# Covering the open sheet of an NTF2-like protein

The surface at stake is one face of a β-sheet on a nuclear transport factor 2 family protein from Curtobacterium. Its middle is largely hydrophobic, with valine, alanine, leucine and isoleucine side chains and a tryptophan. Acidic residues and histidines lie among them and toward the edges, and a loop runs alongside. The binder is an 81-residue helical minibinder that lays two of its helices, helix 1 and helix 3, across this face, while helix 2 reaches it at a single point. Every structure and every verdict on binding below is computed, not measured.

Target: MTLTMAPDSKVATLTQSAVHGWVERYLLAWRSNERAHIRALFAAEAEYHDGFHDAHWVGRERIVAGWLGRRDWQQGGWTFTWDVLSVSDTYAVIAGVANYRQHGSFGNIWTVHFDRSGRCHRLHIVSEPVSAHPRSES

Starting binder: MSKEEKLVKVVFRAVDELYKKFPGVDFSKMSREEVYKLVEKFAEENPELFEGINPEEFDDPEELERLGIRFFSFLVKGRKQ

Modelled complex:
């Protein structure tokens, strides 16, 4: 056996509680839109991918800028309900439904990869509208 | 369309079909376990609803099935709040 001494705490071994905490901090950042809250979620060279919104950002500072550039989606109010679907050693899968007053409802699957410090180094979000009608300008 | 987008769309359609089969049921009053078992049986009985998903596109097809059923159950119970 190669000695694989990670000096790391329990944070390097991902738990349900750690994932819940991270998602709650994500929601705090989503509500506040404070740069410090957003920055605290991500590793310096993290990647953020959400194809529905054409969001493909590399680097924490680009993530902060892109996040803030989409604040207008929050107008009128929103809610997010969610649950942790699975927790692996270094990543978690989250289910959610985002309800935007001005944009409708979206089913979400998040795959969140964590570094040893408990920050996200890669986030992949799949968002799909749940409306019976095709998405269009109306 | 990515494989994950297809999964989400397929599962959302399946939720609508489940609601049609059980009109008037208040899933918020059922336990998470009861909803999970009902959803699992519904999926077993209606495999055609999931034909749009190609398991070979996913790293672990058996894990996909479990994640899919958990997501389905989450949506069935959560949409009623």
């Amino acid at each position: 056996m190669t000695l694989t001494m990670a000096p790391d705490s329990k944070v390097a071994t991902l738990t349900q509680s750690a994932v819940h905490g991270w998602v709650e901090r994500y929601l705090l950042a989503w509500r506040s839109n404070e740069r410090a809250h957003i920055r605290a979620l991500f590793a310096a060279e993290a990647e953020y991918h959400d194809g529905f919104h054409d969001a493909h950002w590399v680097g924490r500072e680009r993530i902060v800028a892109g996040w803030l550039g989409r604040r207008d989606w929050q107008q009128g109010g929103w809610t997010f309900t969610w649950d942790v679907l699975s927790v692996s050693d270094t990543y978690a899968v989250i289910a959610g439904v985002a309800n935007y007053r001005q944009h409708g409802s979206f089913g979400n699957i998040w795959t969140v990869h964590f570094d040893r410090s408990g920050r996200c180094h890669r986030l992949h979000i799949v968002s799909e509208p749940v409306s019976a009608h095709p998405r269009s300008e109306s | 369309m990515s494989k994950e987008e297809k999964l989400v769309k397929v599962v959302f359609r399946a939720v609508d079909e489940l609601y049609k089969k059980f009109p008037g049921v208040d899933f918020s009053k059922m336990s998470r376990e009861e909803v999970y078992k009902l959803v699992e049986k519904f999926a077993e009985e209606n495999p055609e609803l999931f034909e749009g998903i190609n398991p070979e596109e996913f790293d672990d097809p058996e894990e996909l099935e479990r994640l899919g059923i958990r997501f389905f159950s989450f949506l069935v119970k959560g949409r009623k709040q």

In the starting model, the binder's V8 and F12 on helix 1 cover the target's I109, V126, G107 and V130. On helix 3, the binder's F71 and F74 rest on A95, I109 and the strand residues around W82. The binder's R70 hydrogen-bonds to the target's backbone at V84 and L85, and its R32, on helix 2, forms a salt bridge with the target's D83.

## Helices 1 and 3 across the strands

The first candidate combines E5K, F12P, R70H and L75I. Once these are made, the binder is predicted to grip the target far more loosely than the working design does, so the start stands. E5 lies against the target's V126, F12 against G107 and V130, and R70 holds the backbone of V84 and L85; L75 only grazes V97. The model no longer places the complex reliably, so the new contacts cannot be read. Proline tends to break helices, which may contribute, but the four changes cannot be separated.

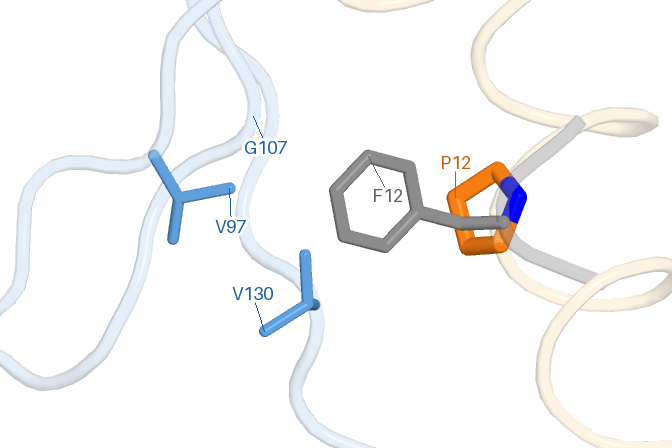
Close-up of F12P laid onto the earlier pose, with the old side chain gray, the new one orange and the target's V97, G107 and V130 blue. Each close-up shows one of several predicted models, with close polar atoms joined by dashes; the discussion ignores those that don't recur across predictions.

Swapped into the working design, the F71W replacement is predicted to impair binding severely, and it is not kept. F71 sits mid-helix 3 against the target's A95 and I109. With W71 no dependable placement emerges. Tryptophan is also aromatic but larger, so a likely reason is that the space here is too small for it.

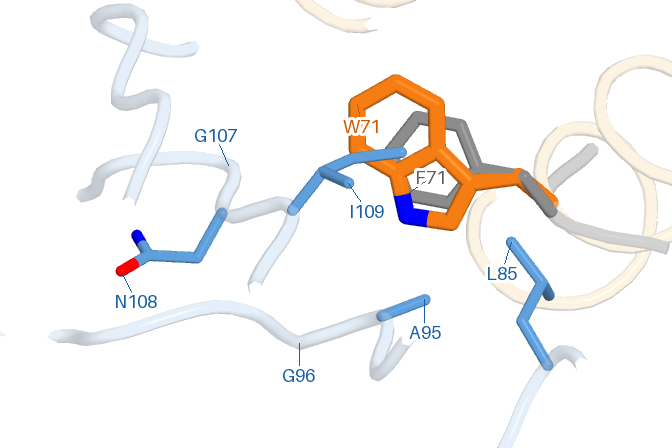
Close-up of F71W beside the target's L85, A95, G96, G107, N108 and I109.

The next candidate carries V8R, R32S, L67K and R70N; its affinity is predicted to fall sharply relative to the working design, which remains unchanged. V8 covers the target's I109, V126 and E128, L67 lies on L85, R32 pairs with D83, and R70 holds the strand backbone. The altered complex has no trustworthy pose. Two charges replace hydrophobic side chains while two arginines are lost, a plausible recipe for a weaker interface, though no single change can be blamed.

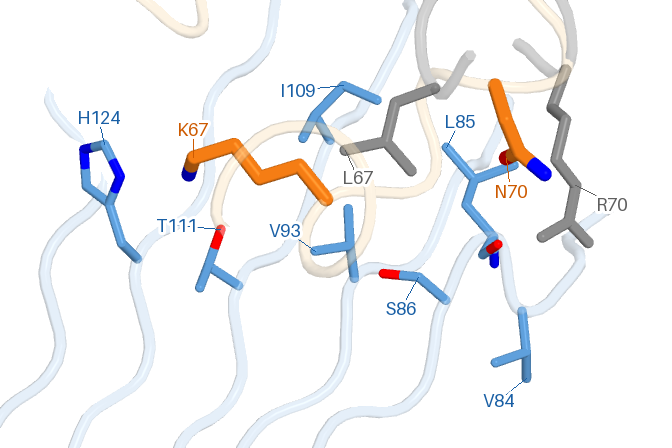
Close-up of R70N and L67K laid onto the earlier pose, near the target's V84, L85, S86, V93, I109, T111 and H124.

## Position 67 and its neighbors on helix 3

Following L67I, the binder is predicted to bind the target much more tightly, and I67 joins the working design. L67 rests on the target's L85; I67 instead meets S86 and V93. Leucine and isoleucine are equally greasy and have the same number of atoms, so the gain probably comes from shape, with the branch nearer the backbone.

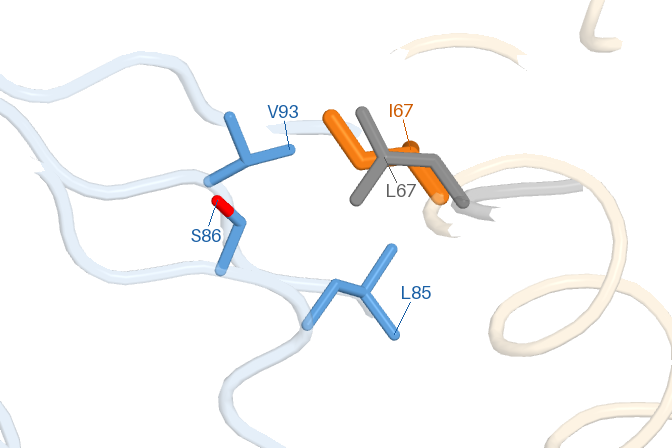
Close-up of L67I with the target's L85, S86 and V93.

For the binder in complex with the target, R70L is predicted to be a strongly affinity-reducing change, and R70 stays. In the working design this arginine hydrogen-bonds to the backbone of the target's L85 and also lies against that residue. The model gives L70 no reliable position. Leucine can offer greasy contact but no side-chain hydrogen bond, which is the likeliest loss.

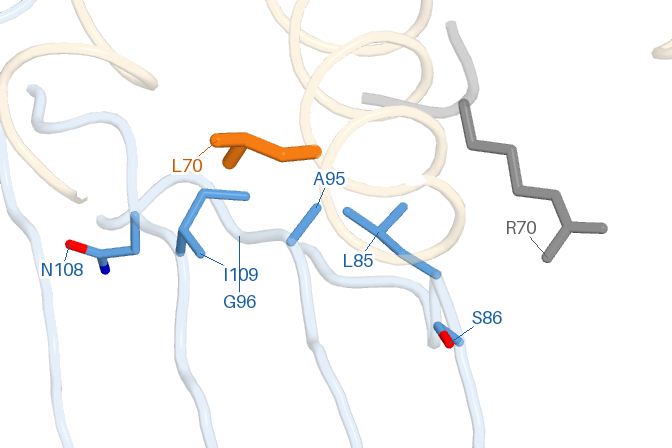
Close-up of R70L laid onto the earlier pose, near the target's L85, S86, A95, G96, N108 and I109.

Another candidate joins R70F, F71Y, F74Y and Q81K. Once they are in place, the binder is expected to hold the target far more loosely than the working design, so none is adopted. F71 covers the target's L85, A95 and I109, while F74 spans T81, W82, D83, A95, G96 and V97; Q81 has only glancing contact near the chain's end. No pose can be trusted afterward. Each tyrosine adds a polar hydroxyl to a mostly hydrophobic area, and R70F removes a hydrogen-bonding side chain, but their shares of the loss are unknown.

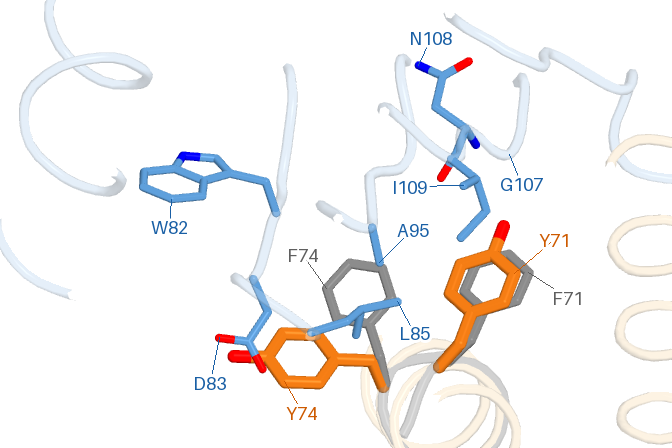
Close-up of F74Y and F71Y laid onto the earlier pose, near the target's W82, D83, L85, A95, G107, N108 and I109.

## Charged positions and the edge of helix 1

E4R, R32S, I67D and L75A are swapped in together, and the set is predicted to impair binding severely; the working design is retained. This time the contacts can be read. R4 keeps the target's V126 but drops H124, S32 loses the salt bridge with D83, and D67 trades S86 and V93 for L85. L7 of the binder gains I109, while F12 loses E128. Putting a charged aspartate where isoleucine met V93 is a likely part of the cost, not a proven one.

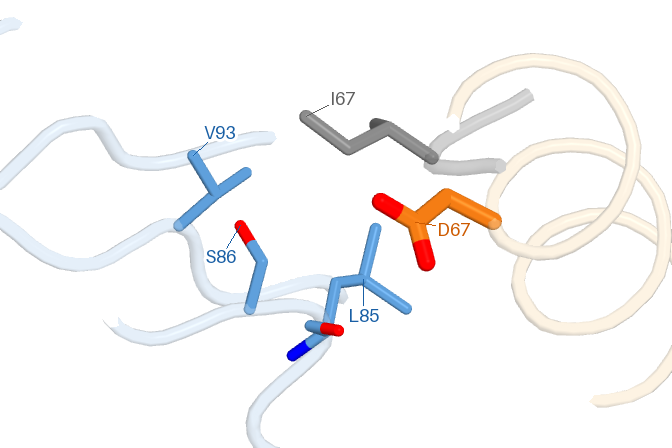
Close-up of I67D with the target's L85, S86 and V93.

Now consider a candidate with E4D, K9R, R70K and L75A. Its affinity is predicted to drop far below that of the working design, and it is set aside. The binder's placement moves: D4 hydrogen-bonds to the target's S86 instead of resting on H124 and V126, and K70 forms a salt bridge with D83 in place of R70's hydrogen bond to the backbone of L85. R9 keeps K9's salt bridge with E128, and A75 still only brushes V97. Elsewhere V8 loses V126, F12 loses E128 and I67 loses V93. The new polar links apparently do not repay the lost contacts, whichever change starts the shift.

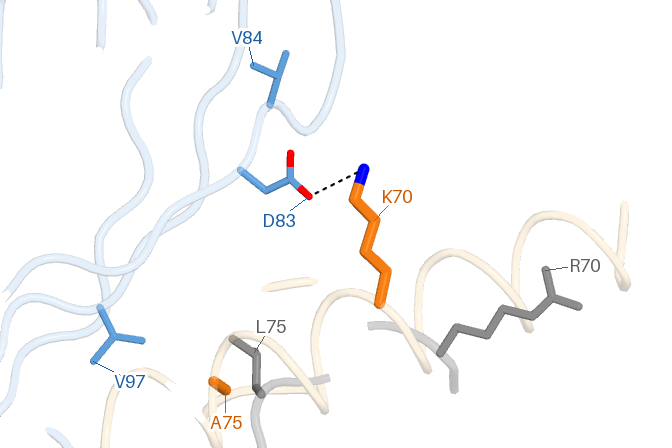
Close-up of R70K and L75A, with the old binder laid onto the new pose, near the target's D83, V84 and V97.

Following R13D, the binder is predicted to bind the target less tightly, by a plain rather than a large margin, and R13 remains. Neither R13 nor D13, on helix 1, makes a lasting contact with the target. The interface therefore does not explain the result.

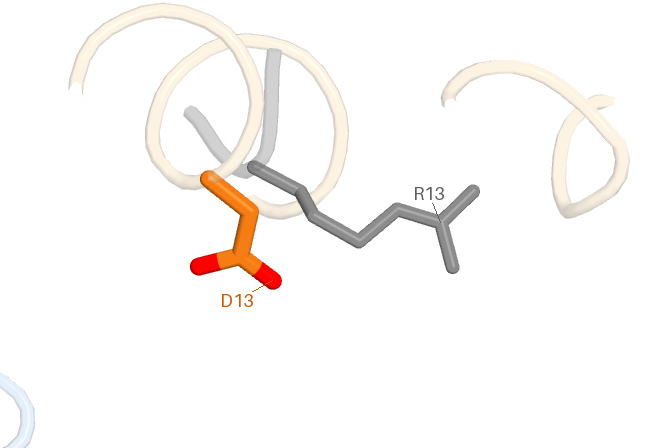
Close-up of R13D, where no target residue is near enough to be drawn.

For the binder in complex with the target, F12I is predicted to be a strongly affinity-enhancing change, and I12 enters the working design. F12 touches the target's G107, E128 and V130; I12 gives up G107 but keeps the other two. The binder's Y19 also gains contact with H133. Perhaps a smaller hydrophobic side chain simply fits better beside V130.

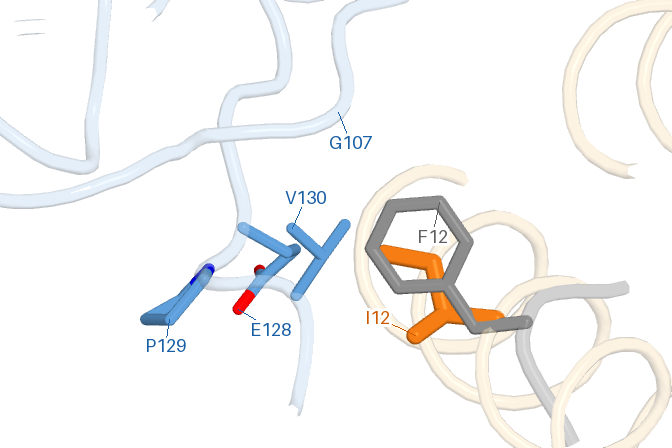
Close-up of F12I with the target's G107, E128, P129 and V130.

## The strand backbone, the aromatic patch and the E128 edge

R70L returns, now alongside I12. Once it is made, the binder is again predicted to grip the target far more loosely than the working design, so R70 stays. L70 still rests on the target's L85, but the hydrogen bond to that residue's backbone is gone and the pose moves. The binder's K77 gains a salt bridge with D83 and a hydrogen bond to the backbone of W82, and F74 gains G107, while E4 loses H124, V8 loses V126 and I67 loses V93. That L70 keeps its greasy contact supports the idea that the arginine's hydrogen bond matters.

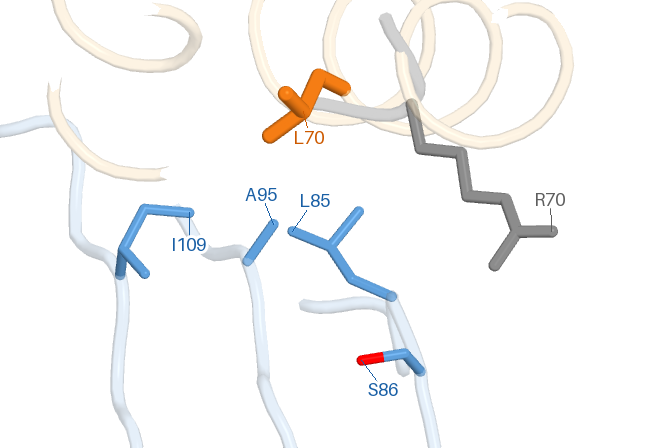
Close-up of R70L with the target's L85, S86, A95 and I109.

Swapped into the working design together, E4R, Y19F, E63R and F74L are predicted to impair binding severely, and none is kept. E4 and Y19 touch the target's H124 and H133, E63 hydrogen-bonds to S86, and F74 covers the patch from T81 to V97. No dependable pose remains. Two acids become bases and a broad aromatic ring is lost, but the set does not show which matters most.

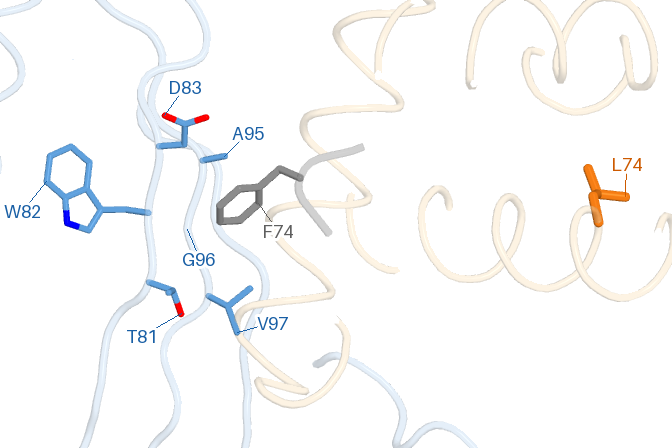
Close-up of F74L laid onto the earlier pose, near the target's T81, W82, D83, A95, G96 and V97.

K9R is next on its own, and the candidate's predicted affinity matches that of the working design, which stays as it is. Both K9 and R9 lie along the target's E128 and form a salt bridge with it. Both are positively charged, so the similar result makes sense.

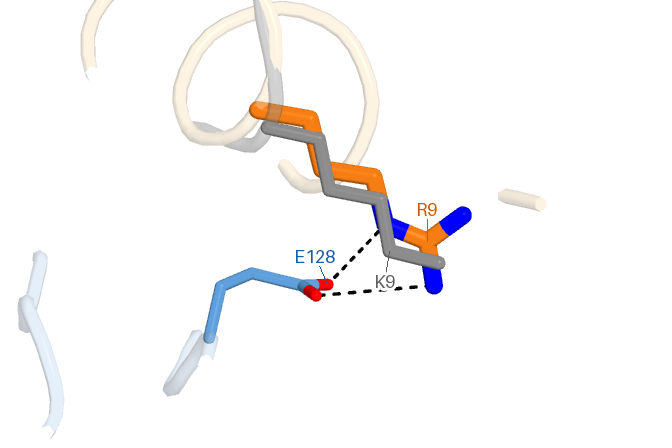
Close-up of K9R with the target's E128.

Following V8H, G24Y, K80H and Q81R, the binder is predicted to bind the target much less tightly, and the working design is unchanged. V8 rests on the target's I109, V126 and E128; Q81 touches R135, K80 grazes H133, and G24 has no steady contact. The replacements lack a reliable pose. Histidine is bulkier and more polar than valine, a reasonable suspect at the most buried-looking of these sites, though the others also changed.

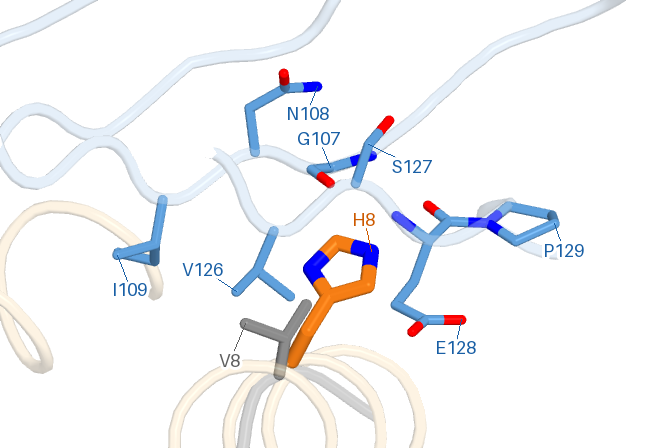
Close-up of V8H laid onto the earlier pose, near the target's G107, N108, I109, V126, S127, E128 and P129.

For the binder in complex with the target, F74K is predicted to be a strongly affinity-reducing change, and F74 is retained. F74 reaches six target residues: T81, W82, D83, A95, G96 and V97. K74 finds no trustworthy placement. A flexible charged chain probably cannot replace an aromatic ring on this largely hydrophobic patch, even with D83 nearby.

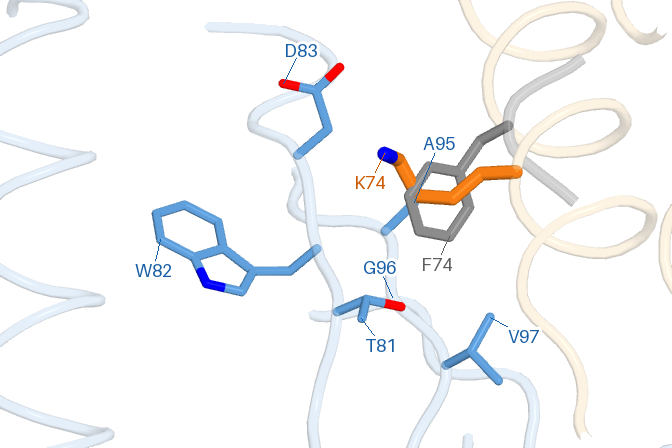
Close-up of F74K near the target's T81, W82, D83, A95, G96 and V97.

Once F71V is made, the binder is expected to hold the target far more loosely than the working design does, so F71 also stays. The phenylalanine lies against the target's A95, N108 and I109, and V71 has no reliable pose. Valine is hydrophobic but much smaller, so it likely leaves part of this space unfilled.

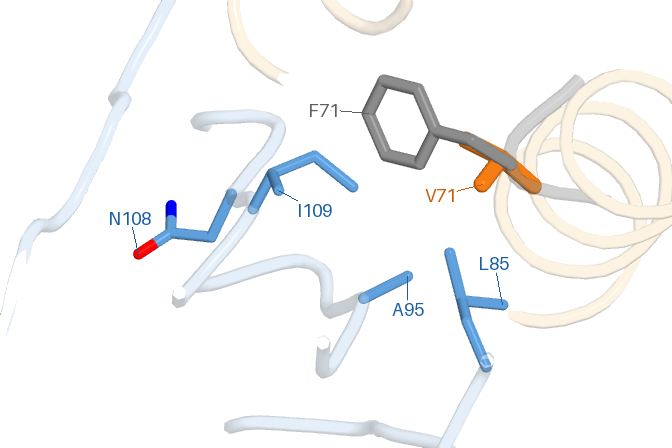
Close-up of F71V near the target's L85, A95, N108 and I109.

## Helix 1 from rim to center

K9R, R13D, Y19L and E65Y are swapped into the working design together. The set is predicted to boost binding by a plain margin, and all four are carried forward. R9 keeps the salt bridge with the target's E128 and adds a hydrogen bond to the backbone of P129. L19 loses Y19's contact with H133, while positions 13 and 65 lack steady contacts before and after. The new hydrogen bond may help, but K9R alone is neutral and R13D alone is unfavorable in an earlier background, so the credit cannot be assigned.

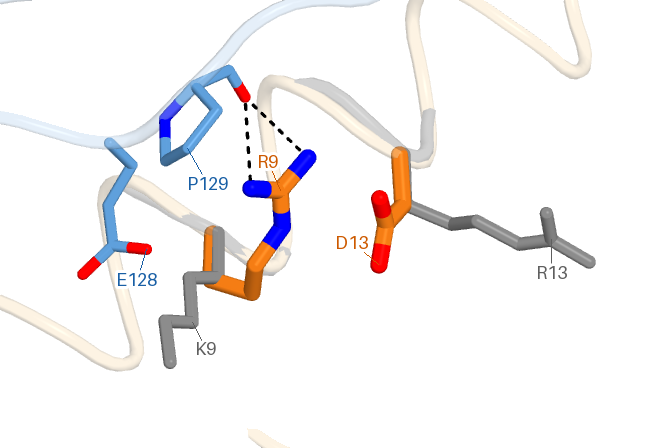
Close-up of K9R and R13D with the target's E128 and P129.

The candidate with V8W has a predicted affinity far below that of the working design, and V8 remains. W8 still touches the target's I109 and V126 but loses E128, and the pose moves. I67 gains S86, while E4 loses H124, R9 loses its hydrogen bond to P129, and F74 loses V97. The larger tryptophan probably pushes its neighbors out of place.

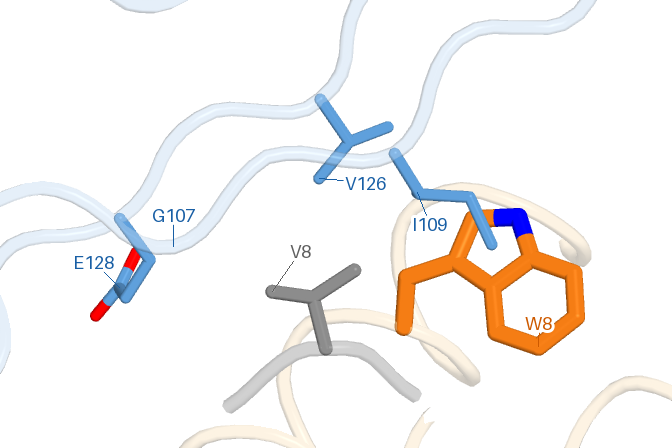
Close-up of V8W with the target's G107, I109, V126 and E128.

The best design overall is therefore the starting binder with L67I, F12I, K9R, R13D, Y19L and E65Y, and it is predicted to bind far better than the start.

Final design: MSKEEKLVRVVIDAVDELLKKFPGVDFSKMSREEVYKLVEKFAEENPELFEGINPEEFDDPEELYRIGIRFFSFLVKGRKQ

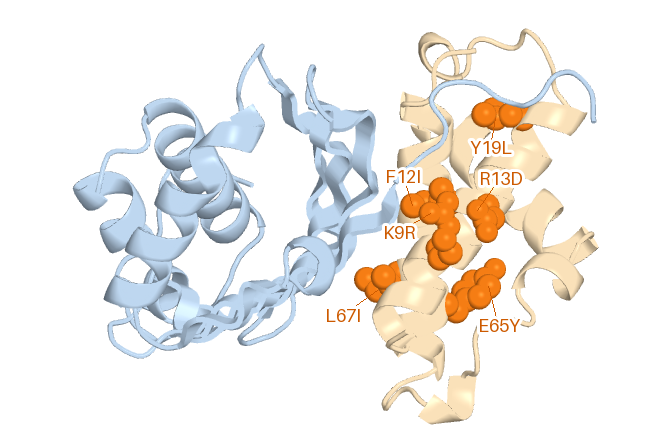
The whole final complex, with the target pale blue, the binder pale orange and the side chains that differ from the start shown as orange spheres.

## What this surface wants from a binder

The predictions favor phenylalanine at binder positions 71 and 74. At 71, tryptophan and valine each fail alone, which points to a ring of that size against the target's A95, N108 and I109. At 74, lysine fails alone; tyrosine and leucine appear only in losing groups, so the case against them is weaker.

Position 70 calls for arginine, which combines contact with the target's L85 and a hydrogen bond to its backbone. Leucine fails there twice, and histidine, asparagine, phenylalanine and lysine all sit in losing sets.

Compact hydrophobic side chains suit the remaining core. Valine is favored at 8, where tryptophan alone is costly, and isoleucine is favored over phenylalanine at 12 and over leucine at 67. Charges at 8 and 67 occur only in losing combinations, so avoiding them is sensible but not separately tested.

At the rim, a positive charge at 9 suits the target's E128, with lysine and arginine about equal when compared directly. Acidic residues at 4 and 63 remain near the target's H124 and Y91, but their value is not isolated. Positions 13, 19 and 65 stay open questions, because the final design's changes there arrive together and touch nothing steadily.